# Reading a nanobody interface on a TfoX domain

The nanobody in this tutorial covers a surface with two textures: strands bearing methionines and aromatic side chains, and a neighboring loop rich in charged residues and proline. This surface belongs to the target, a TfoX N-terminal domain-containing protein from Rhodanobacteraceae. Every structure and outcome here is computed, and none was measured.

The target sequence: MNPGIELLRRELEDAATHLGRPHDLRFKSMFGGLMAWFDEKPCAWLSGQGLALRLAAADQDALLAHEGAARFRHRADEPPSRDYILVPPALRADTAHFAQWLERSGHAPAPEKKRPRSKARPRQH

The starting nanobody: QVQLVESGGGLVQPGGSLRLSCAASGFSISDYYMTWVRQAPGKGPEWIADIHDDEGRYRDDSTKGRFTISRDNAKNTLYLQMTSLKPEDTALYYCTAAPDEIFARFFGPEYRGPGTQVTVSS

Here is the predicted structure of the unmutated complex.
């Protein structure tokens, strides 16, 4: 596992523990990164670029005001992410501060669940 | 059962226009990131445009100037209006659906259609 991604995972886990919710995080390895869910909703993408946090629009604007924050991009030649903001390293290292942002991510809207369906047909699982 | 079926491709002269459709069943496209992807022979898949909450975005300014992504939630159908077509646009065009933006970027077996061929040639 990439040591940089292990640090990002630990920072996110510490933030969830700060909220008293360490068991609400779930992780899945994907090509080149680690996807995280918080309370069954997508919350973060962990990659060589850092930790991209999924936020509602107003919270995106608020995080982008922090020095070092930026919209996530899969590739430099592609549009910036609609929902994912790279959390500045200094912010995510401050566990209490990062926990506030993790909690905000937990309130971001996710697709409505109406009834059980194949969740994107189990991929390579 | 989820299904995506594309249509509207064909053979067209340079400068021509086509409107691609992607009819979805088994889920509501209004809740999903819907994406158009193309793949030319011998090349990897190329993300073209996506739409979420009726806001379209495009690979680059050139694509935005010629292609328009849209959807009709009542018909559960995604569209790609293509104009000023060039030989370089020749490819298999397919749509994908994902409940989250990161999944939309994988082009994986989440949900994708078989595609519709667009051939731009004299």
């Amino acid at each position: 596992m990439n040591p940089g991604i292990e640090l990002l995972r630990r920072e996110l886990e510490d933030a969830a523990t700060h909220l008293g919710r360490p068991h609400d995080l779930r992780f899945k390895s994907m090509f080149g990164g680690l996807m995280a869910w918080f309370d069954e909703k997508p919350c973060a993408w962990l990659s060589g670029q850092g930790l991209a946090l999924r936020l509602a629009a107003a919270d995106q604007d608020a995080l982008l005001a922090h020095e070092g924050a930026a919209r996530f991009r899969h590739r430099a030649d592609e549009p910036p992410s609609r929902d994912y903001i790279l959390v500045p390293p200094a912010l995510r290292a401050d566990t209490a501060h990062f926990a506030q942002w993790l909690e905000r991510s937990g309130h971001a809207p996710a697709p409505e669940k109406k009834r059980p369906r194949s969740k994107a047909r189990p991929r390579q699982h | 059962q989820v299904q995506l079926v594309e249509s509207g491709g064909g053979l067209v002269q340079p400068g021509g226009s086509l409107r691609l459709s992607c009819a979805a069943s088994g889920f509501s496209i209004s809740d999903y990131y819907m994406t158009w992807v193309r793949q030319a022979p011998g090349k990897g898949p190329e993300w073209i445009a996506d739409i979420h909450d009726d806001e379209g975005r495009y690979r680059d300014d050139s694509t935005k100037g010629r292609f328009t992504i849209s959807r009709d939630n009542a018909k559960n159908t995604l569209y790609l209006q293509m104009t000023s077509l060039k030989p370089e646009d020749t490819a298999l065009y397919y749509c994908t659906a994902a409940p989250d933006e990161i999944f939309a970027r994988f082009f994986g077996p989440e949900y994708r259609g078989p595609g519709t061929q667009v051939t731009v040639s004299s």

Residues are numbered sequentially along each chain, not by an antibody scheme. Each design makes replacements in the incumbent, the best binder so far, and is compared with it.

## 1. Y33->H/E110->W

The binder's Y33, in CDR1, rests against target R82 and hydrogen-bonds to target D83, while its E110, in CDR3, has no steady partner. What happens when they become histidine and tryptophan?

The design is predicted to bind worse and is dropped. It cannot be placed reliably on the target. Histidine may be too short to reach D83, but either replacement could be responsible.

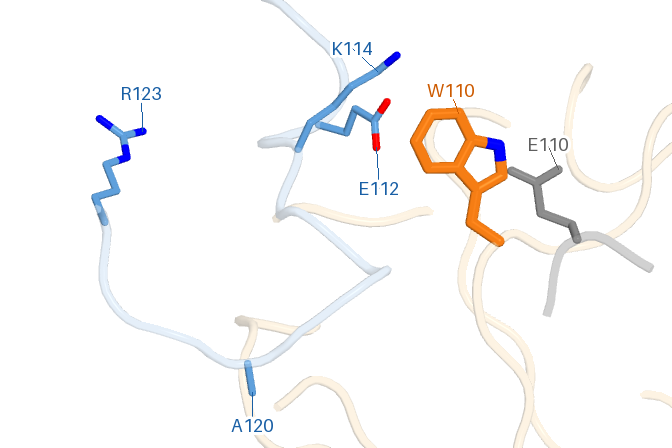
E110->W is shown with the old side chain in gray, the new one in orange, and target E112, K114, A120 and R123 in blue. Only one of the repeated predictions is pictured each time, with dashes for its possible hydrogen bonds; the text goes by what most predictions agree on, which may be fewer bonds.

## 2. I102->E

In CDR3, I102 nestles among the target's M35, W45, F72 and Y84. How does glutamate fare there?

It is predicted to be harmful, so isoleucine stays. No dependable pose emerges, probably because burying a carboxylate among greasy side chains strips away its water with little compensation.

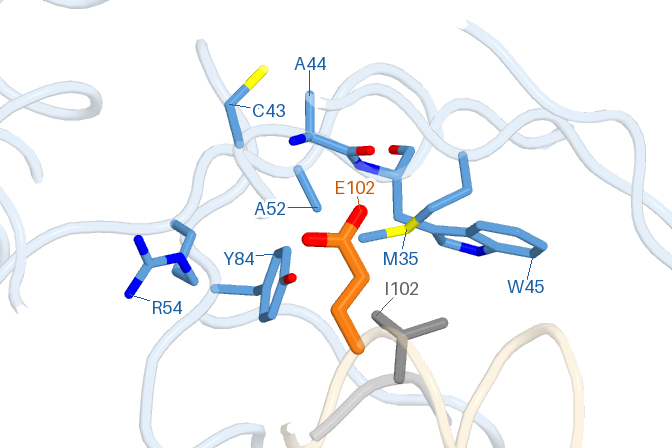
I102->E is laid onto the incumbent's pose near target M35, W45, R54 and Y84.

## 3. G108->L

G108, further along CDR3, makes no lasting contact with the target. What does giving it a leucine side chain do?

This design is predicted to bind more tightly and becomes the incumbent. L108 lies against target F31, and the added hydrophobic contact plausibly explains the gain. Binder D31 also no longer sits close to the like charge of target E112.

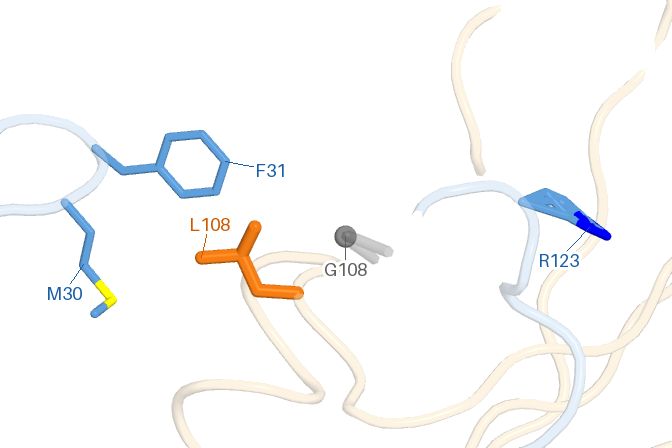
G108->L appears with target M30, F31 and R123.

## 4. R57->Y/F103->R

R57, in CDR2, hydrogen-bonds to the backbone of target P80 and leans on target R82 despite their shared charge. F103, in CDR3, covers the target's M30, M35 and W37. What follows from tyrosine at 57 and arginine at 103?

The pair ranks worse and is set aside. Y57 touches target P79 and R82 but lacks the hydrogen bond, and R103 finds no stable partner. Target R82 also loses its salt bridge to binder E55 and its packing with binder E101. Arginine seems a poor match for a nonpolar patch, though its effect is not isolated.

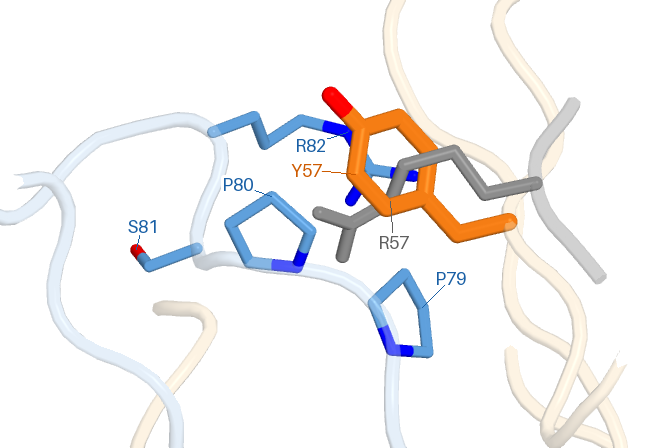
R57->Y is drawn beside target P79, P80, S81 and R82.

## 5. F106->S

The ring of F106, in CDR3, meets the target's F31, W45 and H74. How does a small, polar serine compare?

The nanobody is predicted to bind more weakly, and the incumbent stands. S106 keeps only the H74 contact, and the pose shifts. Binder F103 gains target F31, but binder I102 leaves target M35 and binder R59 loses its salt bridge to target E78. Hydrophobic bulk at 106 may help seat the loop.

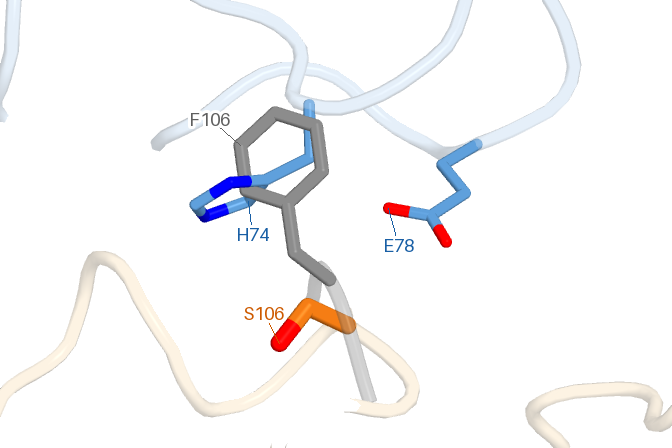
F106->S is shown near target H74 and E78, with the old binder laid onto the new pose.

## 6. R105->F

R105, in CDR3, lies against target H74 and forms a salt bridge with target E78. What if an aromatic ring takes its place?

The replacement is predicted to be harmless but no improvement, so it is not kept. F105 contacts the target's F72, H74 and S81, and this packing may offset the lost salt bridge.

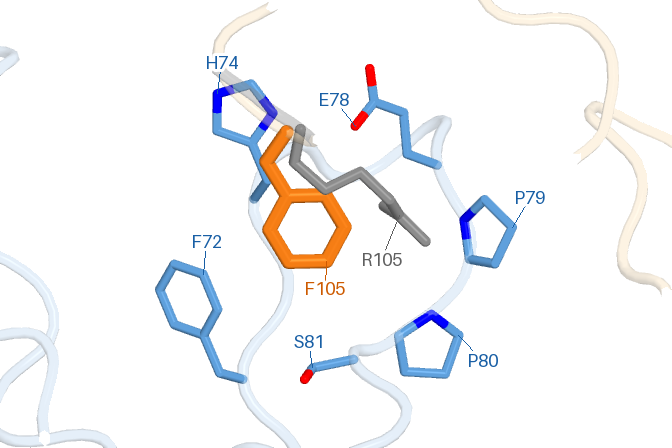
R105->F appears with target F72, H74, E78 and S81.

## 7. P99->N/E101->P

In CDR3, P99 just grazes target P111. Binder E101 fits against target S81 and R82, hydrogen-bonding to S81 and to the backbone of R82 and D83, despite the nearby negative charge of D83. What comes of asparagine at 99 and proline at 101?

The combination is computed to be strongly unfavorable and is discarded, with no trustworthy pose. Proline cannot reproduce glutamate's side-chain hydrogen bonds and restricts the backbone, making it the likelier cause, though this design cannot separate the two.

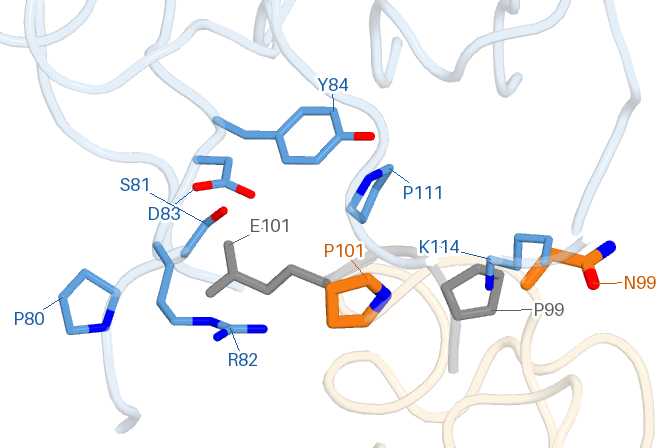
P99->N/E101->P is shown with target S81, R82, D83 and P111.

## 8. I102->E

With L108 now in the binder, I102 still sits among target M35, W45, F72 and Y84. How does glutamate do in this background?

It ranks far worse than the incumbent and again yields no reliable placement. The cost of burying a charge remains the likely explanation.

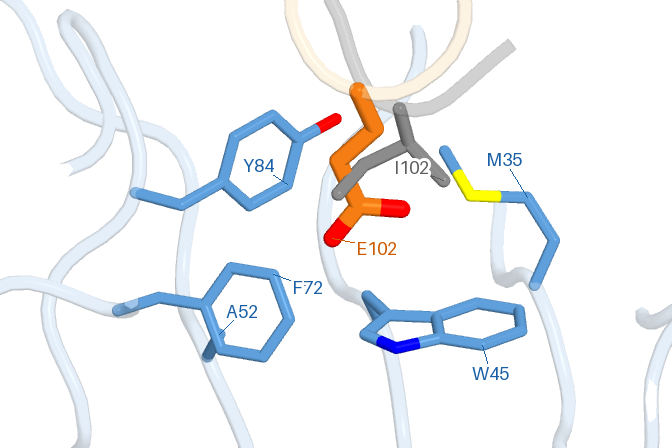
I102->E is overlaid on the incumbent's pose among target M35, W45, F72 and Y84.

## 9. H52->W/E101->K

H52, in CDR2, touches target R82, while binder E101 hydrogen-bonds along the target loop from S81 to D83. What is the effect of tryptophan at 52 with lysine at 101?

The design is predicted to bind much more weakly and is dropped. Its position on the target is uncertain. Lysine's charged amine cannot accept hydrogen bonds from backbone NH groups, and tryptophan may crowd R82; either could contribute.

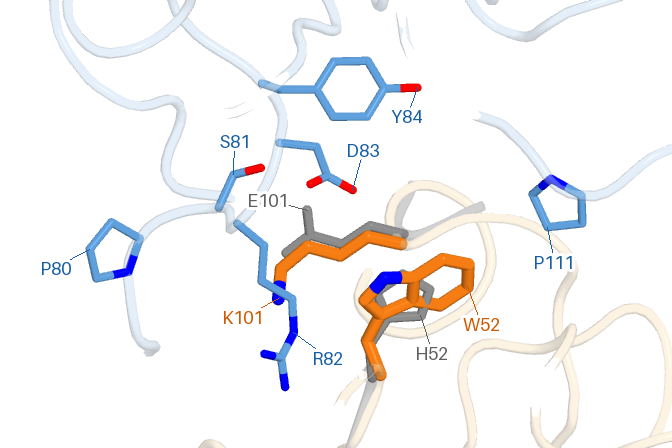
H52->W/E101->K is laid onto the incumbent's pose beside target S81, R82 and D83.

## 10. R105->P

Binder R105 still contacts target H74 and pairs with target E78. How does the loop respond to proline here?

Proline is predicted to be very harmful, so arginine remains. No convincing pose forms. Since phenylalanine gives up the same charge without penalty, the cause is more plausibly a distorted CDR3 backbone or lost packing.

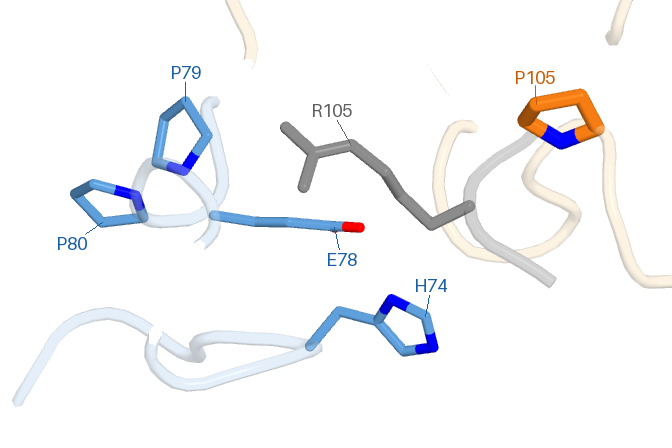
R105->P is placed on the incumbent's pose near target H74, E78, P79 and P80.

## 11. E101->H

Binder E101, with its hydrogen bonds to target S81, R82 and D83, now changes alone. Can histidine, also a hydrogen-bonding residue, stand in?

The design is predicted to bind far worse and is not kept. Although it gives no dependable pose to inspect, it shows that position 101 matters by itself. The target loop probably favors a carboxylate's reach and geometry.

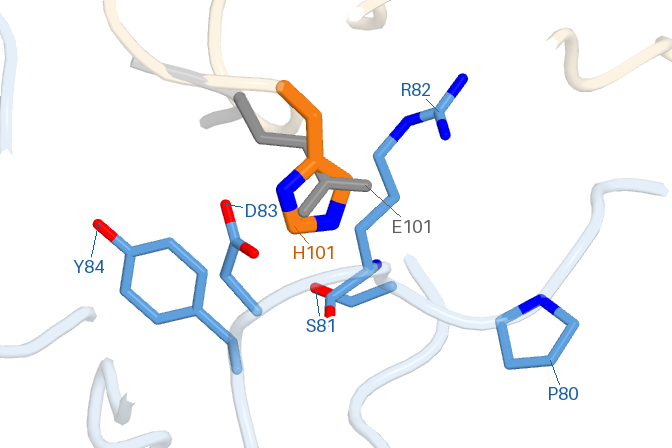
E101->H is overlaid on the incumbent's pose along target P80 through Y84.

## 12. E55->P/I102->Y

E55, in CDR2, holds target R82 through a backbone hydrogen bond and a salt bridge. Binder I102 occupies the cluster of target M35, W45, F72 and Y84. What do proline at 55 and tyrosine at 102 bring?

Together they are computed to be highly unfavorable, leaving the incumbent in place. The binder finds no clear seat. Tyrosine may be too large or polar for the cluster, and proline removes a charge while constraining CDR2, but their shares are unknown.

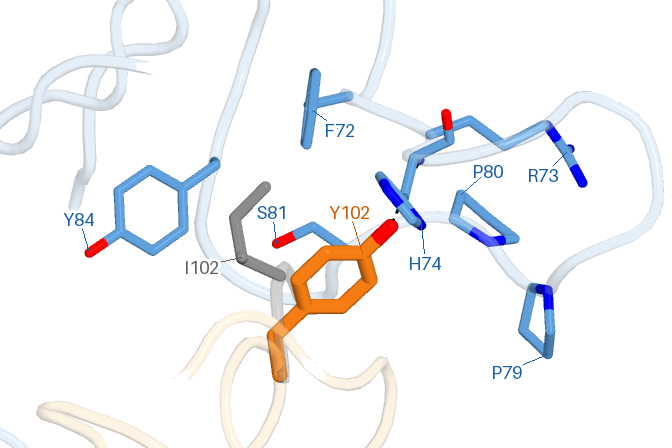
I102->Y appears with target F72, H74, S81 and Y84.

## 13. F103->V

Binder F103 spreads across target M30, M35 and W37. What happens with valine, still hydrophobic but smaller?

It ranks about the same, and phenylalanine is retained. V103 only brushes M35 and W37, and binder L108 loses contact with target F31. The contacts do not explain why these losses cost so little.

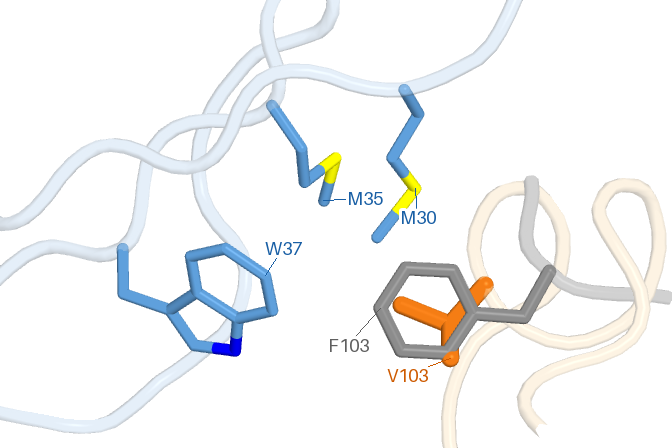
F103->V is drawn with target M30, M35 and W37.

## 14. E55->K/D100->K

Binder E55 pairs with target R82. D100, in CDR3, sits against target P42 and Y84 and hydrogen-bonds to the latter. What if both acids become lysine?

This design ranks far worse and is discarded, with no credible pose. The lysines could be repelled by target R82 and R54, and the bond to Y84 may be lost. Neither reversal is tested alone.

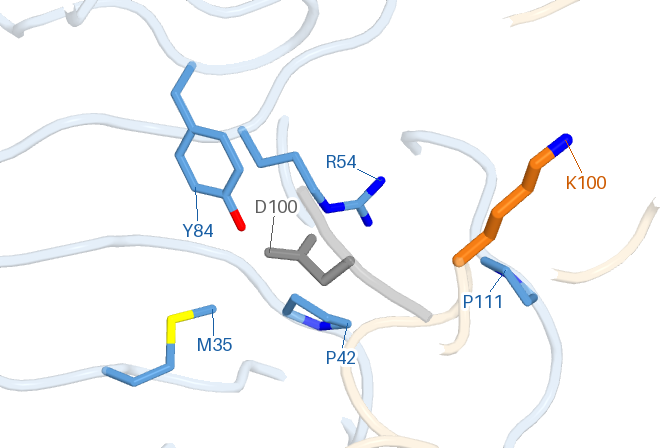
D100->K is laid onto the incumbent's pose near target P42, R54 and Y84.

## 15. D100->L/E101->Q

Binder D100 hydrogen-bonds to target Y84, and binder E101 to the target loop just before it. How do leucine and glutamine, neutral residues of similar size, perform?

The nanobody is predicted to bind much more weakly, so both acids stay. Its placement is unresolved. Leucine offers no side-chain hydrogen bond, and glutamine is a weaker acceptor than glutamate, so either loss might account for the result.

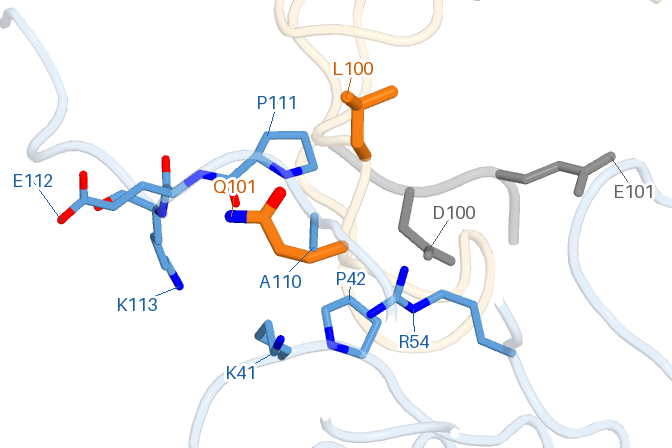
D100->L/E101->Q is overlaid on the incumbent's pose with target K41, P42, R54 and P111.

## 16. P99->N/F106->L

Binder P99 lightly touches target P111, while binder F106 contacts target F31, W45 and H74. What results from asparagine at 99 and leucine at 106?

The design is predicted to bind much more tightly and becomes the incumbent. N99 still only skims P111, and L106 settles against target M30 and W45. Binder L108 loses target F31, and binder R105 comes near the like charge of target R75. Leucine may fit the strands better, or asparagine may relax CDR3, but neither can be credited alone, and the contacts do not explain so large a gain.

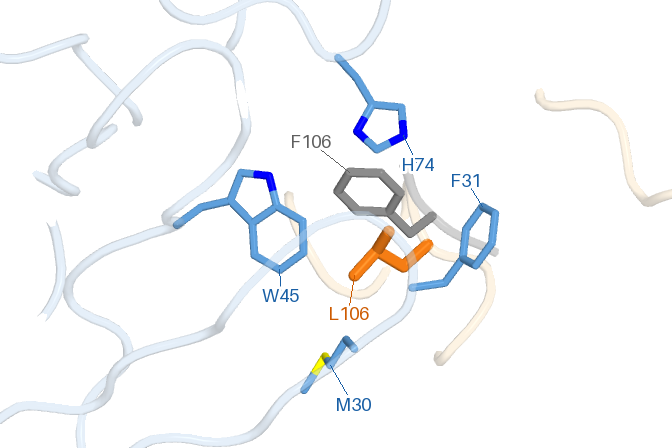
F106->L appears with target M30, F31, W45 and H74.

## What this target wants from a binder

The best design overall carries P99->N/F106->L/G108->L. It ranks far better than the start, and its interface is predicted with moderate confidence.

Its sequence: QVQLVESGGGLVQPGGSLRLSCAASGFSISDYYMTWVRQAPGKGPEWIADIHDDEGRYRDDSTKGRFTISRDNAKNTLYLQMTSLKPEDTALYYCTAANDEIFARLFLPEYRGPGTQVTVSS

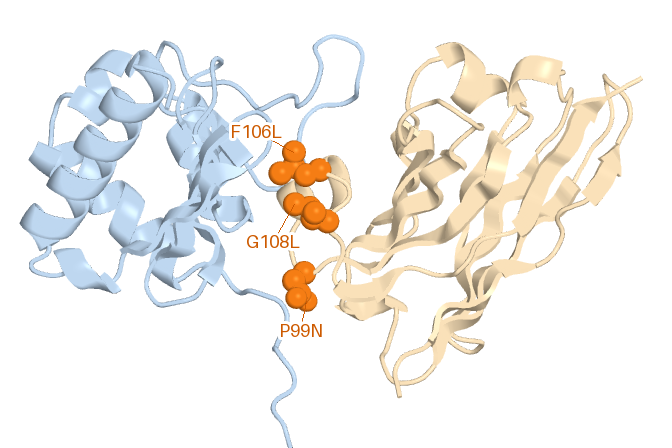
The whole final complex shows the target in pale blue and the binder in pale orange, with the side chains of P99->N/F106->L/G108->L as orange spheres.

On the target's strands, the predictions favor hydrophobic CDR3 side chains: isoleucine at 102 among target M35, W45, F72 and Y84, phenylalanine or valine at 103, and a sizable nonpolar residue at 106. The best combination seen has leucine at 106 with asparagine at 99. Leucine at 108 is also favored over glycine, although its contact with target F31 does not persist.

Along the charged loop, the predictions favor glutamate at binder 101, hydrogen-bonding to target S81 through D83. They also support keeping binder D100 against target Y84, and binder Y33, H52, E55 and R57 around target R82 and D83, though that evidence comes only from paired replacements. Binder position 105 accepts arginine or phenylalanine.

The predictions argue against charge in the hydrophobic cluster, serine at 106, proline at 105, and giving up the carboxylate at 101.